User: My target is the lactose-specific IIa component of the PTS system from Clostridium thermobutyricum. What site does my 94-residue minibinder face?

Target: MEEVILNLMAHSGEAKSYAMEAINASKNNRFEKSEYLLQKANEELAYAQLSQSTLMQNEKNDSSLKISLLSVQAQDQLMTSMFLIDVAKELISLYLKIN

Starting binder: SSKETLKKIEEEGLEAVEELSKELNFSEEQEKLLKLVVEKMVEIIGKFPKARHPHNLGIFQELLIEGLKILGVSDEDLEAVNKLFDEFKEKIAQ

In silico complex, binder last:
């Protein structure tokens, strides 16, 4: 359970990091690199979503308060990463327009 | 219900963004970015009501400011935007 939660948070963190790197690459006119980094962000998000499915299945068997709190925090990080990618796409589009 | 409360908060936030955009003479693209961030902040709070941490919303505000700088918004107008979103984040967190 705890390892699944940590994997969810790790993949969510990697997705966020790739999205921020994609924005930075577009600021430096490296739009091919930006597109690649955004693709990597989406791949990490997909892995995080698989970990979330595993967590929801296993959480039915483990109802400790600690696991419940960690699970909610991890799912909050996943949703933050999903929406961060959406905003990153918009910012990258703006950088493309001014170049 | 809490969904109805969040919907009202979103409507108020969108109205506040529209008013600020008119005051500062923002373009459609500048206003679109403000509205996007309001919508995303409300969506994340609505989906994780018990585990929300207001500091996670700060990332969206930082990206908003970056986008507005790209779109040519002055530092003085950026301060007004920050003040609006600081207040909005506190309202959501309650």
């Amino acid at each position: 359970m705890e390892e699944v939660i940590l994997n969810l948070m790790a993949h969510s963190g990697e997705a966020k990091s790739y999205a921020m790197e994609a924005i930075n690459a577009s600021k430096n006119n490296r739009f091919e690199k930006s597109e690649y980094l955004l693709q990597k962000a989406n791949e990490e998000l997909a892995y995080a979503q698989l970990s979330q499915s595993t967590l929801m299945q296993n959480e039915k068997n483990d109802s400790s308060l600690k696991i419940s709190l960690l699970s909610v925090q991890a799912q909050d990080q996943l949703m933050t990463s999903m929406f961060l990618i959406d905003v990153a796409k918009e910012l990258i589009s703006l950088y493309l327009k001014i170049n | 219900s809490s969904k109805e409360t969040l919907k009202k908060i979103e409507e108020e936030g969108l109205e506040a963004v529209e008013e600020l955009s008119k005051e500062l003479n923002f373009s459609e693209e500048q206003e679109k970015l403000l509205k996007l961030v309001v919508e995303k902040m409300v969506e994340i709070i609505g989906k994780f009501p018990k585990a929300r941490h207001p500091h996670n919303l700060g990332i969206f505000q930082e990206l908003l400011i970056e986008g507005l700088k790209i779109l040519g918004v002055s530092d003085e107008d950026l301060e007004a935007v920050n003040k609006l979103f600081d207040e909005f984040k506190e309202k959501i967190a309650q």

Reply: The site is helical, with nonpolar target residues such as Met79, Phe83, Leu84, Val87 and Leu94 alongside the acidic Asp76, Asp86 and Glu90. All structures and binding changes here are computed, not measured.

User: What about tyrosine in place of binder Phe60, with phenylalanine in place of Leu63?

Reply: Both sit in helix 3, Phe60 against target Thr80 and Phe83, and Leu63 against target Leu84 and Val87. Predicted affinity is about unchanged, so the starting design remains the incumbent, the best so far. The candidate has no reliable pose to show how the larger side chains fit.

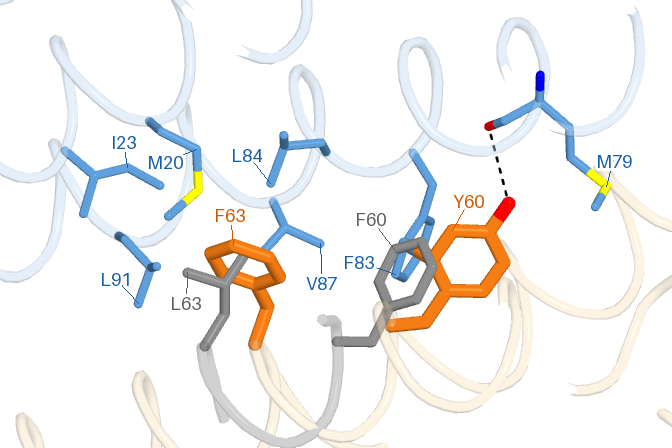
Tyrosine at binder position 60 and phenylalanine at 63 are orange, the old side chains gray, and target residues including Phe83, Leu84 and Val87 blue. Only one of the repeated predictions is pictured each time, with dashes for its possible hydrogen bonds; the discussion ignores those that don't recur across predictions.

User: And leucine in place of Lys47, with tyrosine in place of Phe60?

Reply: Lys47, in helix 2, has no steady partner, while Phe60 touches target Thr80 and Phe83. The pair is predicted to impair binding. Burying tyrosine's hydroxyl could be costly, but the pose is uncertain and neither swap is isolated.

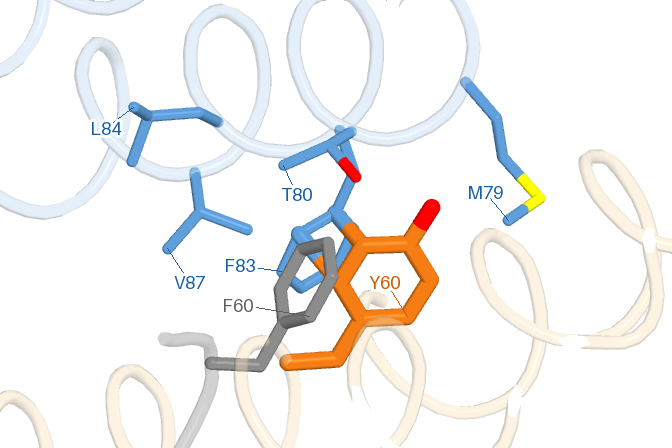
Tyrosine replaces binder Phe60 near target Thr80, Phe83 and Leu84.

User: What does glutamate in place of Leu71 do?

Reply: This helix 3 leucine rests on target Leu94. Predicted affinity decreases. The new contacts are unresolved, though a charged group probably makes a poor neighbor for leucine.

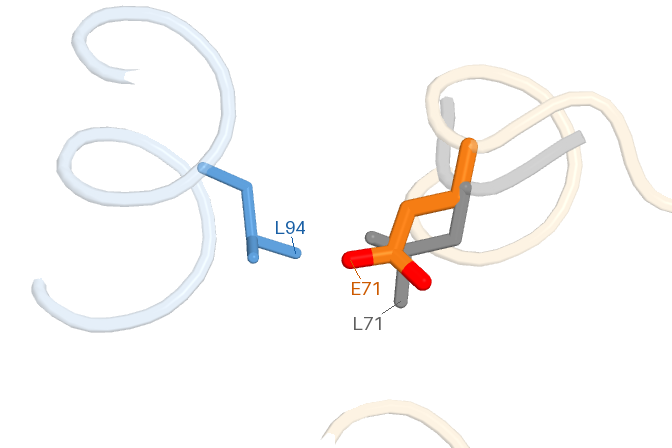
Glutamate in place of binder Leu71 is overlaid on the earlier pose beside target Leu94.

User: How about glycine in place of Phe48?

Reply: Phe48 reaches from a loop to target Gln75 and Met79. The swap is computed to be unfavorable. No dependable pose emerges, but glycine removes the ring's packing surface and may loosen the loop.

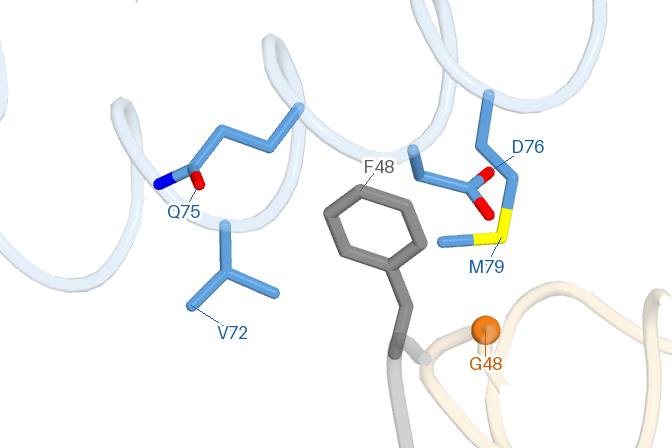
Glycine replaces binder Phe48 near target Gln75, Asp76 and Met79.

User: Leucine in place of Asn56?

Reply: Asn56, in helix 3, hydrogen-bonds to target Asp76. Leucine is predicted to diminish binding. Its placement is unclear, but although similar in size, it cannot make that hydrogen bond, which may explain the loss.

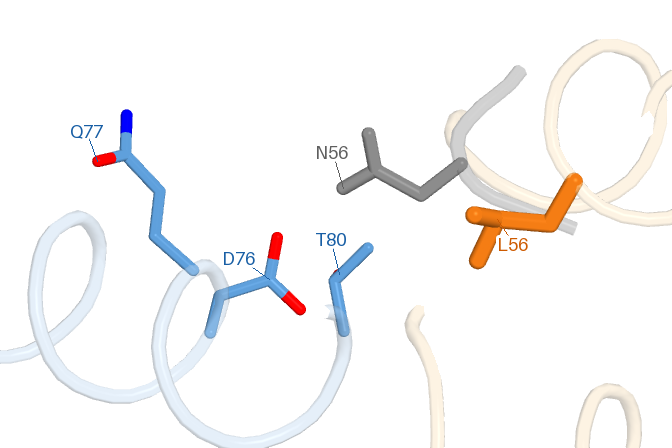
Leucine replaces binder Asn56 beside target Asp76, Gln77 and Thr80.

User: Suppose the candidate has aspartate in place of Phe48 and methionine in place of Leu71.

Reply: Phe48 covers target Gln75 and Met79, and Leu71 meets target Leu94. Predicted affinity decreases, with no trustworthy pose. Aspartate gives up the ring and might repel target Asp76, though methionine could also contribute.

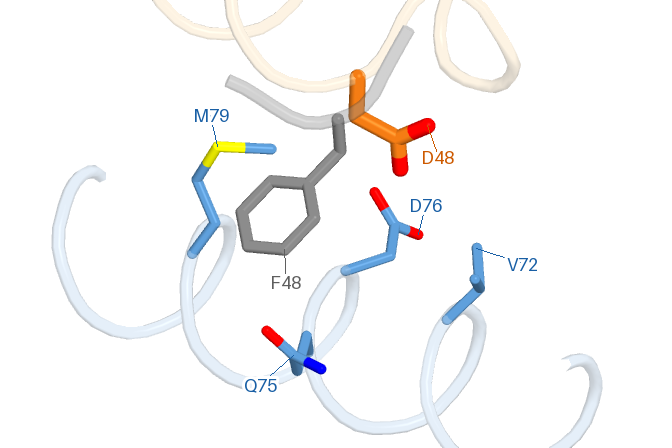
Aspartate replaces binder Phe48 near target Gln75, Asp76 and Met79.

User: What about phenylalanine in place of Glu29 and glutamine in place of Leu63?

Reply: Glu29, in helix 2, forms a salt bridge with target Lys97, while Leu63 contacts target Leu84 and Val87. The combination is computed to be unfavorable. Its geometry is uncertain, and either the lost charge pair or a polar amide on a nonpolar patch could be responsible.

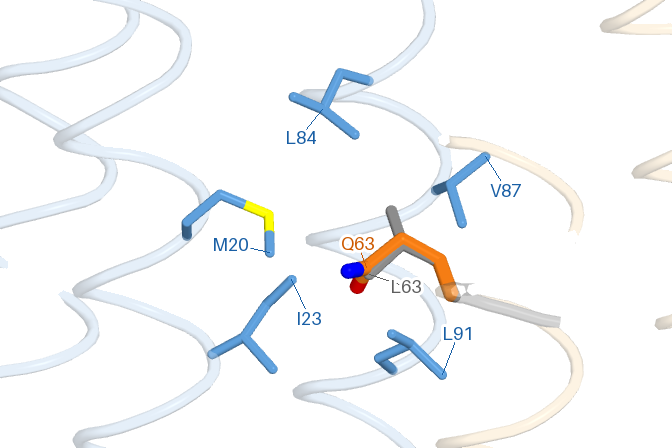
Glutamine in place of binder Leu63 is overlaid on the earlier pose near target Leu84 and Val87.

User: And glutamine in place of Lys40?

Reply: From helix 2, Lys40 lies against target Phe83 and Asp86, forming a salt bridge with the latter. The swap is predicted to impair binding. The candidate cannot be placed reliably, but losing the positive charge is a plausible cause.

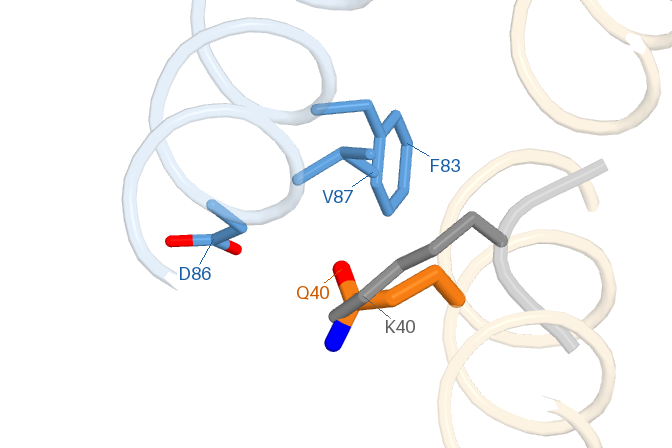
Glutamine replaces binder Lys40 beside target Phe83, Asp86 and Val87.

User: How does leucine in place of Ile44 fare?

Reply: Ile44, in helix 2, touches target Met79 and Phe83. Predicted affinity increases, and this candidate becomes the incumbent. Leu44 leans on target Phe83, while binder Phe60 loses contact with target Thr80. These contacts do not explain the gain, although leucine generally suits a helix better than beta-branched isoleucine.

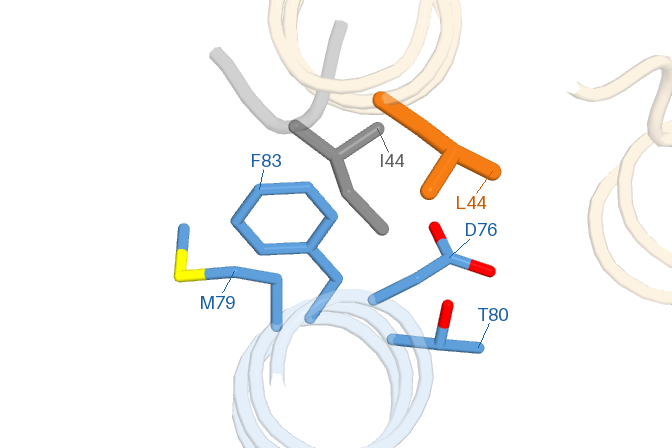
Leucine replaces binder Ile44 near target Met79, Thr80 and Phe83.

User: With Leu44 kept, what about alanine in place of Gln30 and leucine in place of Ile59?

Reply: Neither Gln30 in helix 2 nor Ile59 in helix 3 touches the target consistently. Together the swaps are predicted to boost binding, and both carry forward. Leu59 reaches target Leu84, Ala30 has no steady partner, and binder Glu66 loses its salt bridge to target Lys27. Added nonpolar packing or steadier helices may help, but neither swap can take sole credit.

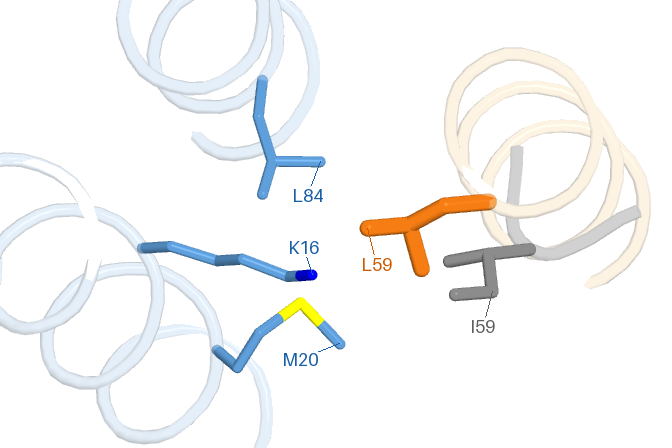
Leucine replaces binder Ile59 near target Lys16, Met20 and Leu84.

User: Phenylalanine in place of Asn56?

Reply: In this incumbent, Asn56 hydrogen-bonds to target Asp76 and Thr80 and nestles against the threonine. Predicted affinity decreases sharply, and the pose is unresolved. Like the leucine result, this suggests that the spot prefers a small polar side chain.

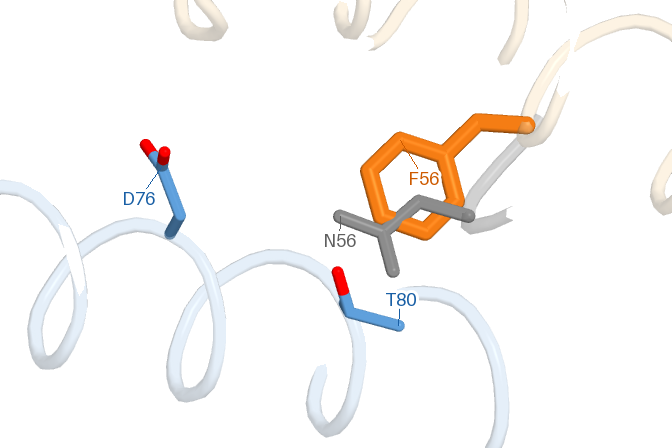
Phenylalanine replaces binder Asn56 beside target Asp76 and Thr80.

User: What of methionine in place of Leu44, plus alanine in place of Leu63?

Reply: Leu44 now meets target Met79 and Phe83, while Leu63 sits among target Met20, Ile23, Leu84, Val87 and Leu91. The pair is computed to be strongly unfavorable. Alanine probably leaves that patch unfilled, but there is no clear pose, and methionine's share is unknown.

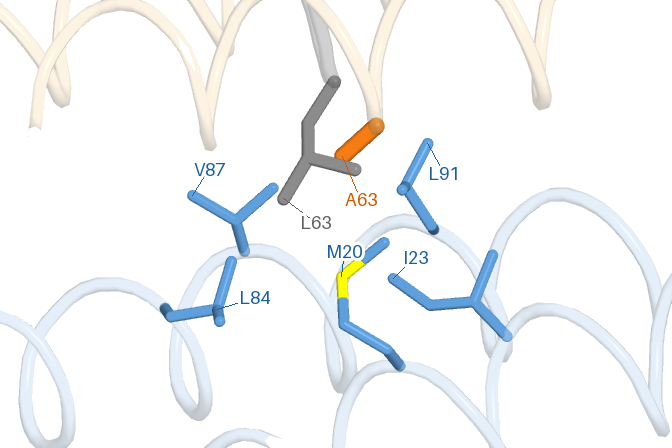
Alanine replaces binder Leu63 among target Met20, Ile23, Val87 and Leu91.

User: And tyrosine in place of Phe60, with lysine in place of Glu66?

Reply: Phe60 contacts target Phe83, Leu84 and Val87, and Glu66, also in helix 3, hydrogen-bonds to target Tyr95. The candidate is predicted to diminish binding greatly. With no settled pose, a buried hydroxyl and a charge reversal near target Lys27 both remain possible causes.

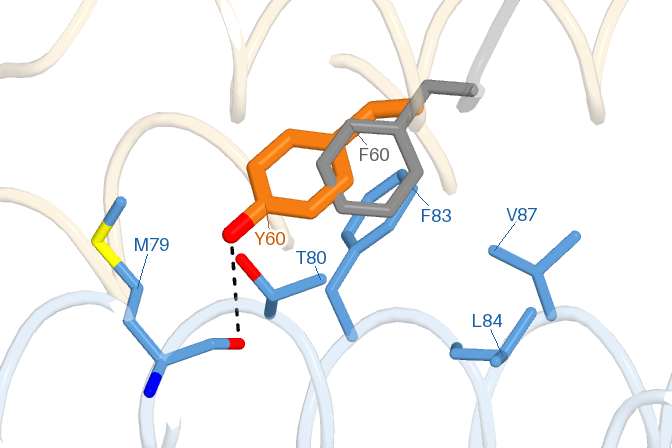
Tyrosine replaces binder Phe60 near target Phe83, Leu84 and Val87.

User: What happens with phenylalanine in place of Leu59?

Reply: Leu59 rests against target Leu84. Predicted affinity decreases. The ring reaches target Thr80 as well as Leu84, and some contacts form elsewhere, but binder Glu43, Lys47 and Phe48 part from target Phe83, Met79 and Asp76, respectively. The extra bulk may nudge the interface into a poorer fit.

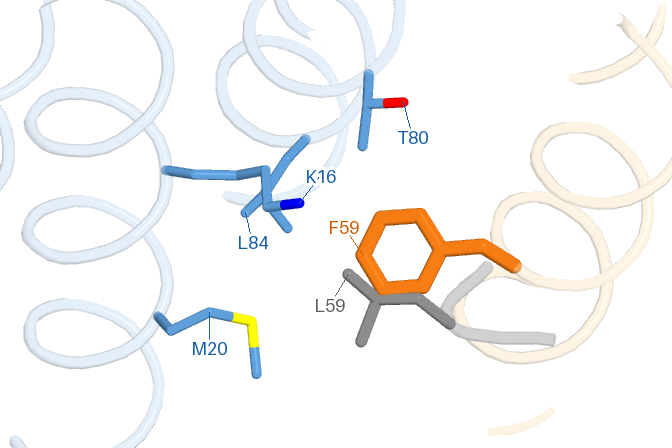
Phenylalanine replaces binder Leu59 near target Met20, Thr80 and Leu84.

User: And phenylalanine in place of Leu63 on its own?

Reply: Leu63 spans target Met20, Ile23, Leu84, Val87 and Leu91. The swap is predicted to impair binding. Phe63 touches only target Phe83 and Leu84, and other contacts rearrange as with Phe59. The ring seems to fit this patch less well than leucine. Its earlier neutral result came alongside Tyr60, in a design where Leu63 had less packing to lose.

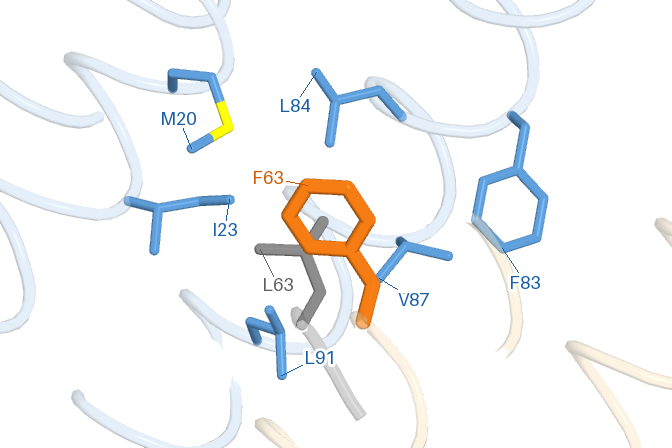
Phenylalanine replaces binder Leu63 among target Met20, Ile23, Phe83 and Leu84.

User: How about phenylalanine in place of Leu68?

Reply: Leu68, in helix 3, makes no lasting target contact. The swap is predicted to improve binding greatly and joins the incumbent. Phe68 also stays off the target, yet binder Leu36 and Val37 gain contact with target Val87, and binder Leu44 with target Thr80. Binder Glu29 loses its salt bridge to target Lys97, and binder Asn56 its hydrogen bond to target Thr80. The effect is probably indirect, perhaps through internal packing that adjusts how helix 2 sits.

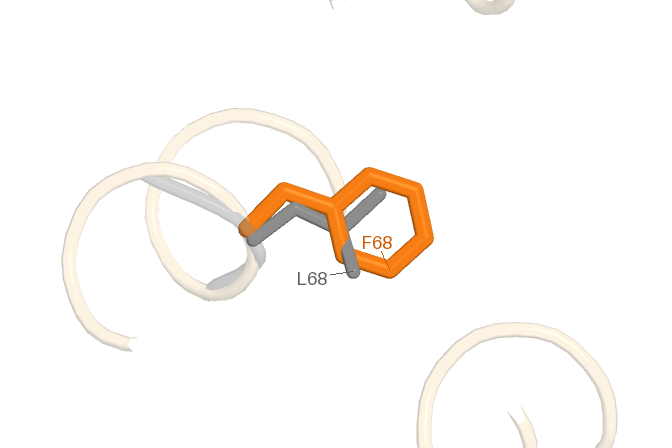
Phenylalanine replaces binder Leu68, with no target residue close enough to draw.

User: Threonine in place of Asp77?

Reply: Binder Asp77 lies in helix 4, without a steady target partner. Predicted affinity decreases steeply. Thr77 has no partner either. Binder Glu29 and Lys32 gain contacts, but binder Val37 leaves target Val87 and binder His53 loses its hydrogen bond to target Asp76. A beta-branched residue may disturb helix 4, though no direct contact explains the drop.

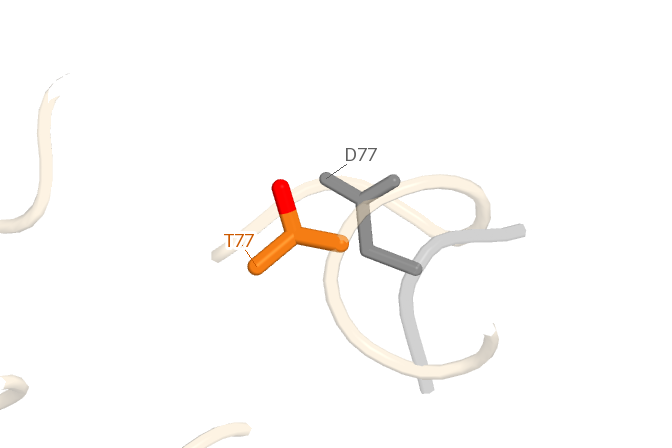
Threonine replaces binder Asp77, with no target residue near enough to show.

User: What does alanine in place of Ile70 do?

Reply: Ile70, in helix 3, fits against target Leu94, Tyr95 and Ile98. The swap is computed to be unfavorable. Alanine retains only Tyr95, which binder Glu66 no longer touches or hydrogen-bonds to. New contacts from binder Lys32 and Leu33 apparently cannot make up for the smaller side chain.

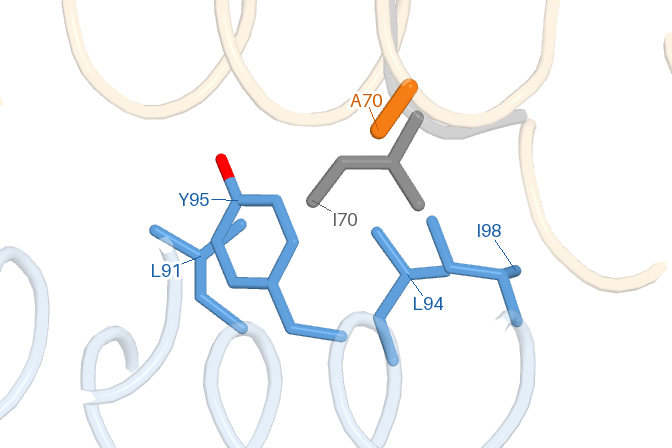
Alanine replaces binder Ile70 near target Leu94, Tyr95 and Ile98.

User: And valine in place of Leu36?

Reply: Leu36, in helix 2, lies on target Val87 and Glu90. Valine is predicted to diminish binding substantially. It keeps only Glu90, and the pose shifts. Contacts form with target Leu78, Met82 and Phe83, while binder Val37, Glu43 and Leu44 lose target Val87, Phe83 and Thr80, respectively. Valine's shorter reach and weaker helix preference may both matter.

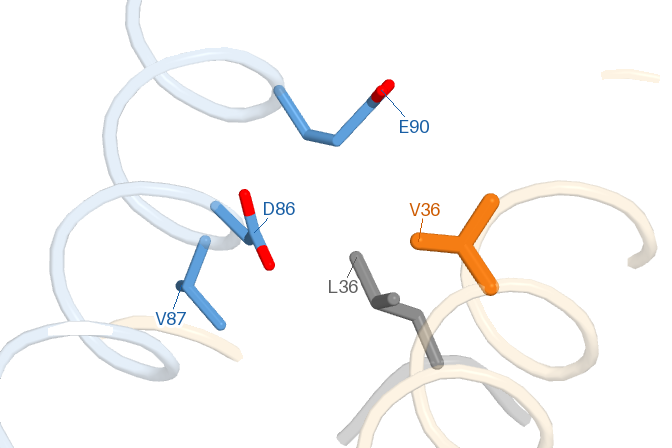
Valine replaces binder Leu36 beside target Asp86, Val87 and Glu90.

User: Which design comes out best overall?

Reply: The incumbent carrying Ala30, Leu44, Leu59 and Phe68, whose predicted binding is far better than the starting design's and whose interface is modelled with confidence.

Its sequence: SSKETLKKIEEEGLEAVEELSKELNFSEEAEKLLKLVVEKMVELIGKFPKARHPHNLGLFQELLIEGFKILGVSDEDLEAVNKLFDEFKEKIAQ

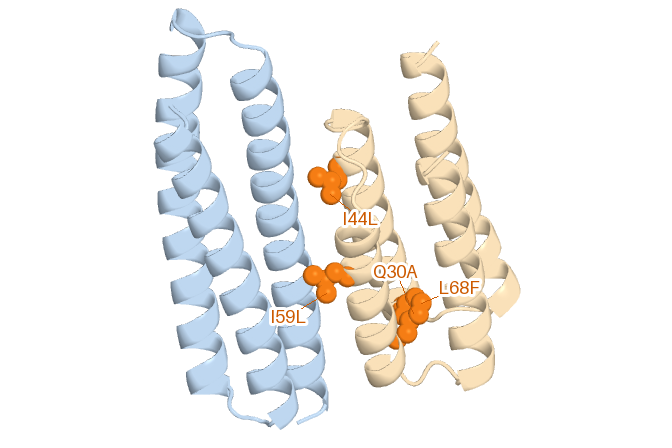
The whole complex shows the target in pale blue and the binder in pale orange, with side chains that differ from the start as orange spheres.

User: So what does this target want from a binder?

Reply: The predictions favor a closely fitted nonpolar face on binder helices 2 and 3. Binder Leu36, Leu44 and Phe60 cover the target's Met79, Phe83 and Val87 stretch. Leucines at binder positions 59 and 63 fill the patch around target Met20, Leu84 and Leu91, while binder Ile70 and Leu71 cover the end near target Leu94. At the other end, the binder's loop residue Phe48 lays a ring against target Met79.

They also favor polar partners for the acidic edges: a positive Lys40 opposite target Asp86, and a small polar Asn56 near target Thr80 and Asp76, with binder His53 hydrogen-bonding to that aspartate. Positions off the interface count too, with phenylalanine preferred to leucine at binder position 68 and aspartate to threonine at 77.

In the binder, the predictions argue against shortening the side chains at 36, 48 or 70, putting rings at 59 or 63, making 56 nonpolar, neutralizing 40 or placing an acid at 71. Tyrosine at 60 appears in no favorable candidate, though its effect alone is unknown.